# Antibody Fv variants against a DUF2845 domain-containing protein

The target was a DUF2845 domain-containing protein from Desulfovibrionales.

Target sequence: MRKHFFFLALLLFFAHPAQAADMRCQGDLMTPGTIITKVRQKCGDPLWEDRIGEVKSTTRSGGERLLYITQLTYEASGGYYVLTFEGGELKQSEFFQK

Starting Fv: VH: EVKLQESGAELVKPGASVKLSCKASGYTFTSDVVDWVKQRPGQGLEWIGNIIILFNVVNYNEKFKNKATLTVDTSSSTAYMQLSSLTSDDSAVYYCARLATFSPSSRNIRLEFWGQGTSVTVSS VL: DIVMTQSQKFMSTSVGDRVSITCKASQNIGSLLSWYQQKPGKSPKPLIYWASNRHTGVPDRFTGSRSGTDFTLTISNVQSEDLADYFCEQKFQIPRTFGAGTKLELK

All structures and binding outcomes here were computed, and none was measured.

## CDR-H2 and CDR-L3 along the target strand

With H:Ile52 to Arg and H:Pro104 to Ala, the binder was predicted to grip the target far worse than its parent, the best design so far. (H: and L: mark the heavy and light chains, each numbered sequentially; unprefixed residues are the target's.) H:Ile52 had rested against Ile52 and Gly53, while H:Pro104 only grazed Ala15 and His16. The variant had no reliable pose. A long, charged side chain may have suited the nonpolar contact poorly, though losing the proline could also have loosened CDR-H3.

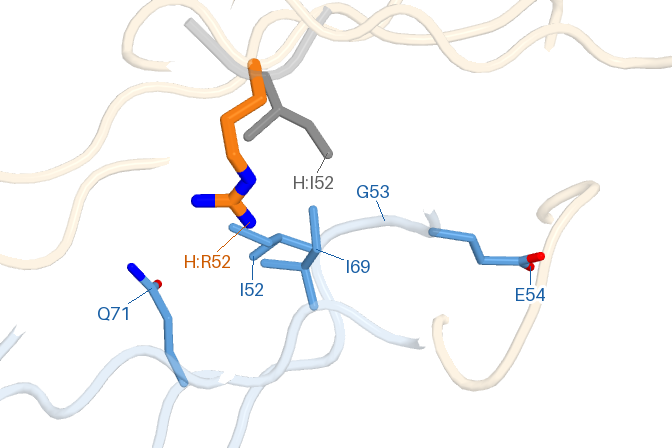
H:Ile52 to Arg, overlaid on the parent's pose, with the old side chain gray, the new one orange, and target residues including Ile52, Gly53 and Ile69 blue. Only one of the repeated predictions is pictured each time, with dashes for its possible hydrogen bonds; the text counts only contacts that most of the models share.

In the variant with H:Asn59 to Phe and H:Leu99 to Ile, the modelled interaction was greatly weakened. H:Asn59 had hydrogen-bonded to the Glu54 backbone, and H:Leu99 had just reached Asp50. Phenylalanine's side chain cannot make that bond, a possible reason why no dependable pose emerged.

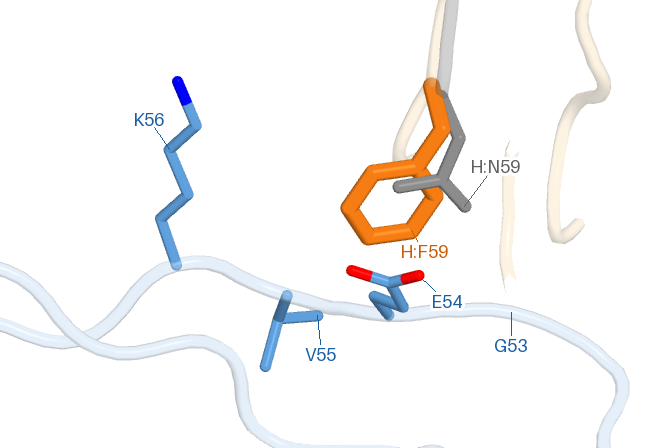
H:Asn59 to Phe, overlaid on the parent's pose beside Glu54 and Val55.

The call for H:Leu99 to Val with L:Ile94 to Arg was that predicted binding went sharply down. L:Ile94 had lain over Gly53 and Glu54, and the variant could not be placed confidently. Despite the nearby acid, this spot may have preferred compact packing to a flexible cation, although H:Leu99 changed too.

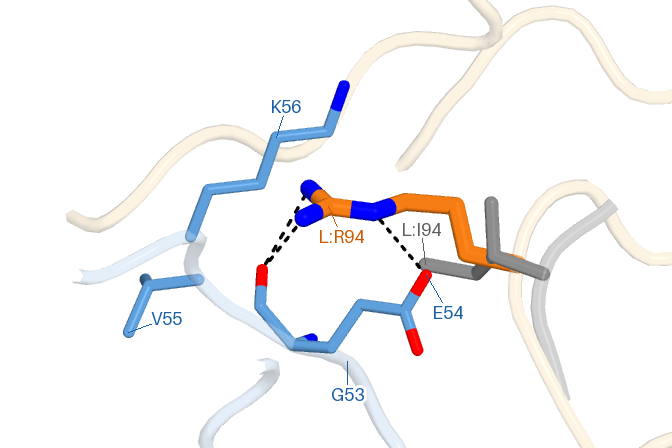
L:Ile94 to Arg beside Gly53, Glu54, Val55 and Lys56.

For H:Gly26 to Trp with L:Ile94 to Tyr, binding was expected to be much weaker than the parent's. H:Gly26 had made no consistent target contact, and the new pose was uncertain. Tyrosine may have been too bulky against Gly53 and Glu54, or replacing glycine may have strained CDR-H1.

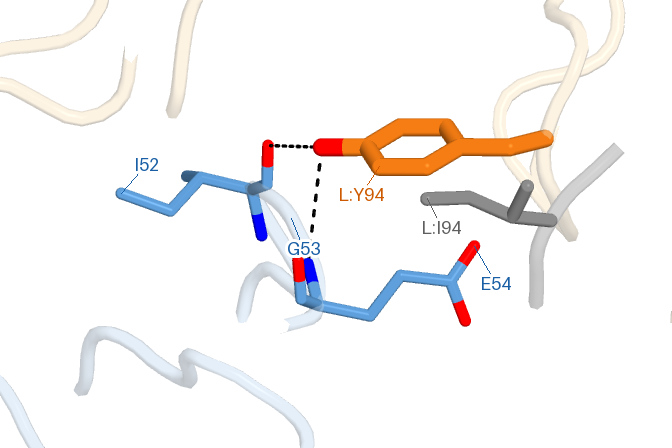
L:Ile94 to Tyr beside Ile52, Gly53 and Glu54.

## The sheet face and the stretch from Trp48 to Ile52

With H:Phe55 to Leu and H:Ile109 to Phe, the binder was predicted to hold the target less well. H:Phe55 had covered Ile69, Thr84, Glu86 and Lys91, whereas leucine reached only Ile69. H:Phe109 kept Tyr80 and Phe96 but lost Trp48. The pose moved, and H:Ile52 parted from Gly53 and L:Leu32 from Asp50, suggesting a generally looser fit.

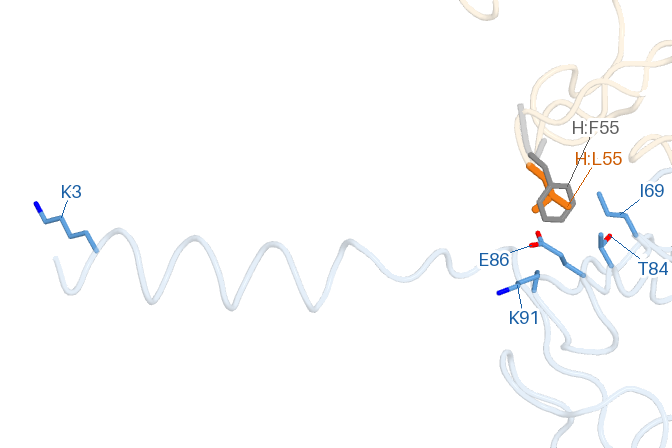
H:Phe55 to Leu beside Ile69, Thr84, Glu86 and Lys91.

In the variant with L:Phe92 to Ile and L:Arg96 to Lys, the computed interaction was severely weakened. L:Phe92 had leaned on Arg51 and hydrogen-bonded to it through its own backbone, while L:Arg96 bonded to the backbone of Arg51 and Ile52. No trustworthy pose remained. Lysine keeps the charge but lacks arginine's broad array of hydrogen-bond donors, which may have mattered, as may the lost ring.

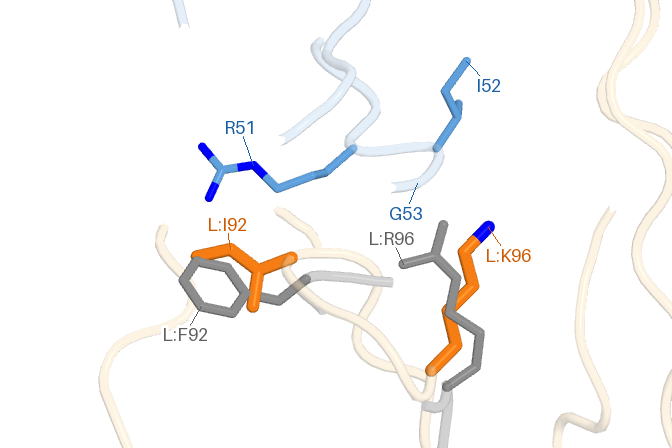
L:Arg96 to Lys and L:Phe92 to Ile beside Arg51, Ile52 and Gly53.

The call for H:Ile109 to Trp with H:Arg110 to Tyr was a steep fall in predicted binding. H:Ile109 had nestled among Trp48, Tyr80 and Phe96, and H:Arg110 had lain against Trp48 while forming a salt bridge with Asp50. The variant's pose was unresolved, but tyrosine cannot supply that bridge, and tryptophan may have crowded the aromatic cluster.

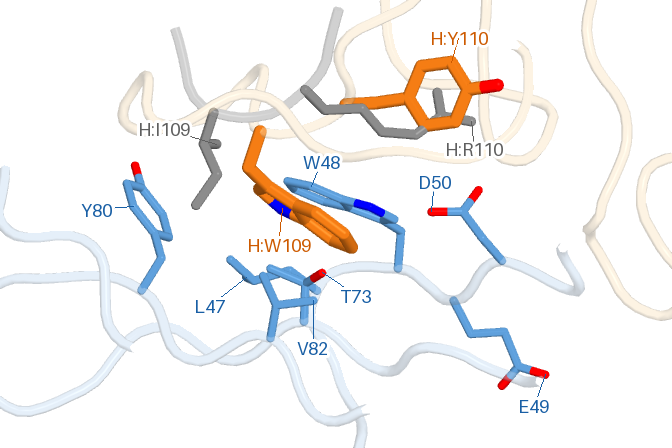
H:Ile109 to Trp and H:Arg110 to Tyr, overlaid on the parent's pose near Trp48, Asp50 and Tyr80.

For H:Leu99 to Ala with L:Leu32 to Val, binding was expected to be weaker than the parent's. L:Leu32 had contacted Asp50 and Arg51, and H:Leu99 had brushed Asp50. Shortening both may have left a gap there, although no reliable pose was available to show it.

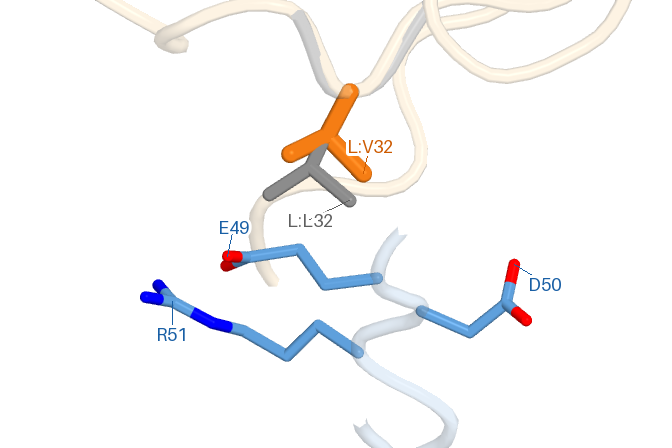
L:Leu32 to Val, overlaid on the parent's pose beside Glu49, Asp50 and Arg51.

## CDR-H2 and CDR-L2 near Ile69 and Trp48

With H:Phe55 to Met and L:Trp50 to Tyr, the binder was predicted to grip better, and it became the parent. Methionine kept Ile69 and Glu86 but gave up Thr84 and Lys91, while tyrosine preserved the packing against Trp48 and Glu49. H:Val57 gained Ile69, and L:Leu32 lost Asp50. Flexible methionine may have let CDR-H2 settle around Ile69, but neither substitution was tested alone.

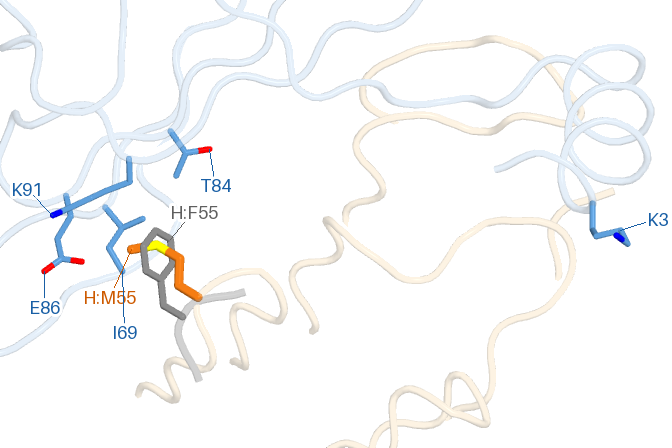
H:Phe55 to Met beside Ile69, Thr84, Glu86 and Lys91.

In the variant with H:Tyr27 to Trp and L:Tyr50 back to Trp, the modelled interaction was strengthened. The restored indole reached Leu47 as well as Trp48 and Glu49, perhaps through its larger surface. H:27 had no stable target contact before or after, so contacts did not explain any contribution from it. Both substitutions were carried forward alongside H:Met55.

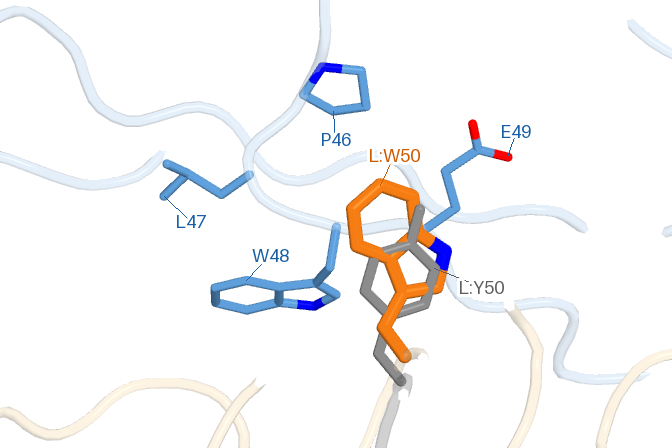
L:Tyr50 to Trp beside Leu47, Trp48 and Glu49.

## CDR-H3, the aromatic cluster and the target's C-terminus

The call for H:Arg107 to Gly with H:Ile109 to Pro was that predicted binding went down. In this parent, H:Arg107 hydrogen-bonded to the Gln97 backbone and lay along Lys98, whereas glycine merely skimmed Tyr80. Proline retained isoleucine's contacts with Trp48 and Tyr80, but L:Leu32 lost Arg51. Releasing the target's C-terminus or altering the loop's flexibility could have been responsible.

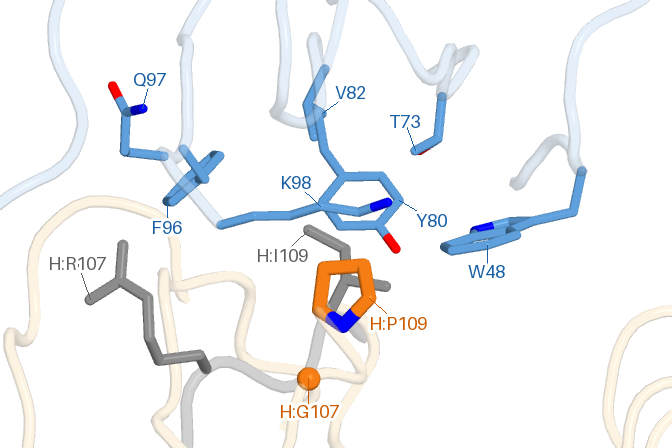
H:Ile109 to Pro and H:Arg107 to Gly near Trp48, Tyr80, Gln97 and Lys98.

For H:Ile109 to Pro with L:Ile94 to Val, binding was expected to be far weaker than the parent's. Proline again met Trp48 and Tyr80, the shorter valine kept Glu54 but lost Gly53, and H:Arg107 no longer lay against Lys98. These modest changes did not fully explain so large a drop.

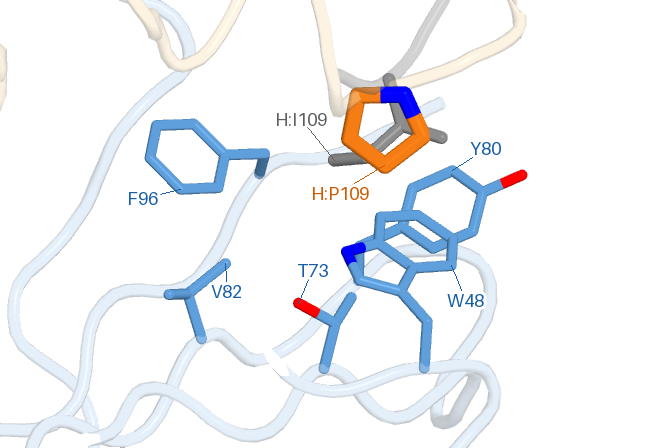
H:Ile109 to Pro among Trp48, Tyr80, Val82 and Phe96.

With H:Phe102 to Trp and L:Asn53 to Leu, the binder was predicted to hold the target better, and this variant became the parent. H:Phe102 had touched Pro17 and Phe96; tryptophan spanned Tyr80, Phe96 and Gln97 instead, and H:Pro104 also left Pro17. L:Leu53 settled against Trp48, where asparagine had only grazed Leu47 and Trp48. Either substitution could have helped by covering aromatic surface.

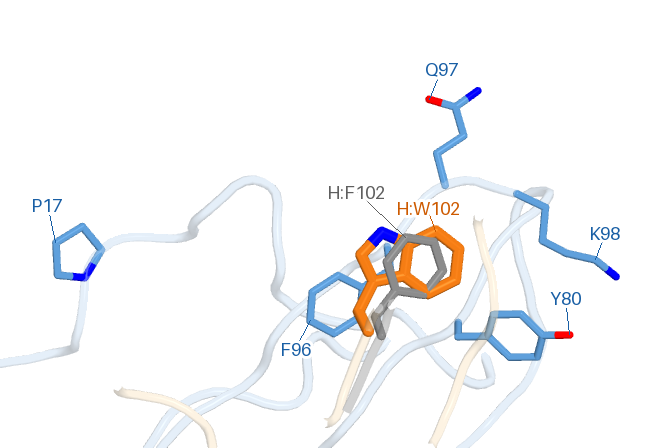
H:Phe102 to Trp near Pro17, Tyr80, Phe96 and Gln97.

In the variant with H:Ile109 to Phe and L:Arg96 to Gln, the computed interaction was greatly weakened. Phenylalanine still met Trp48 and Tyr80, but glutamine hardly reached Arg51 and lost the hydrogen bond to its backbone. The binder shifted, and H:Arg107 lost its bonds to the Gln97 and Lys98 backbone. Extra bulk, the missing anchor or both may have displaced it.

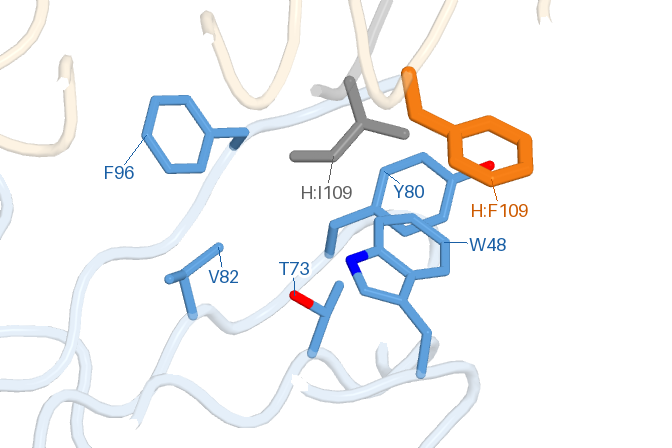
H:Ile109 to Phe among Trp48, Tyr80, Val82 and Phe96.

The call for H:Leu54 to Ala with H:Arg107 to Lys was that predicted binding stayed about flat, and the parent was retained. Alanine gave up a marginal contact with Gln92. Lysine rested against Lys98 without arginine's hydrogen bonds to the Gln97 and Lys98 backbone. Those bonds therefore seemed dispensable, at least while a long side chain remained in contact.

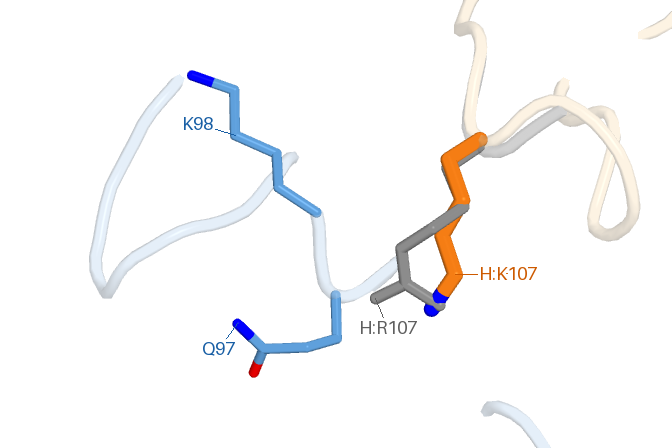
H:Arg107 to Lys beside Gln97 and Lys98.

For H:Ile109 to Val with H:Arg110 to Tyr, binding was expected to be much weaker than the parent's. No credible pose replaced the original packing against Trp48 and Tyr80 or the Asp50 salt bridge. H:Tyr110 had now fared badly beside both a larger and a smaller neighbour, which pointed to the lost arginine without isolating it.

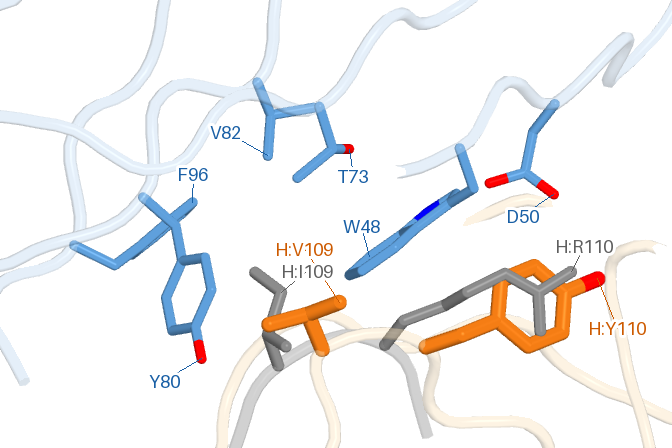
H:Ile109 to Val and H:Arg110 to Tyr, overlaid on the parent's pose near Trp48, Asp50 and Tyr80.

## The whole interface

The best design carried H:Tyr27 to Trp, H:Phe55 to Met, H:Phe102 to Trp and L:Asn53 to Leu. It was predicted to bind far better than the starting Fv, with a confidently modelled interface.

Best design: VH: EVKLQESGAELVKPGASVKLSCKASGWTFTSDVVDWVKQRPGQGLEWIGNIIILMNVVNYNEKFKNKATLTVDTSSSTAYMQLSSLTSDDSAVYYCARLATWSPSSRNIRLEFWGQGTSVTVSS VL: DIVMTQSQKFMSTSVGDRVSITCKASQNIGSLLSWYQQKPGKSPKPLIYWASLRHTGVPDRFTGSRSGTDFTLTISNVQSEDLADYFCEQKFQIPRTFGAGTKLELK

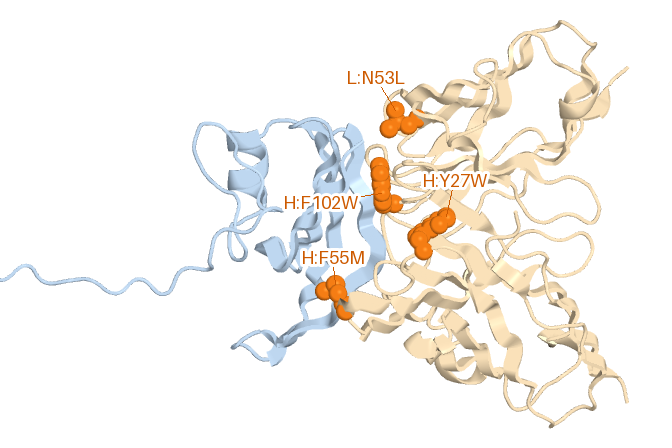
The whole complex, with the target pale blue, the binder pale orange and side chains that differ from the start as orange spheres.

Because substitutions came in pairs, each position's preference remained an inference. Along the strand from Arg51 to Glu54, the predictions favored side chains that hydrogen-bond to the target's backbone (H:Asn59, L:Arg96 and the untested H:Asn50), surrounded by nonpolar packing from H:Ile52, L:Leu32, L:Phe92 and L:Ile94. At Asp50 they favored the positive charge of H:Arg110.

Over Trp48, Tyr80 and Phe96, they favored hydrophobic cover, with isoleucine at H:109, tryptophan at H:102 and L:50, and leucine at L:53. Near Ile69, flexible methionine suited H:55. There appeared to be room for alanine at H:54 and for either arginine or lysine at H:107.

The predictions argued against replacing H:Arg110 or L:Arg96, putting a charge at H:52 or a ring at H:59, and stripping H:107 to glycine. Every variant that altered H:Ile109, H:Leu99 or L:Ile94 was also predicted to bind worse, even when the replacement was conservative.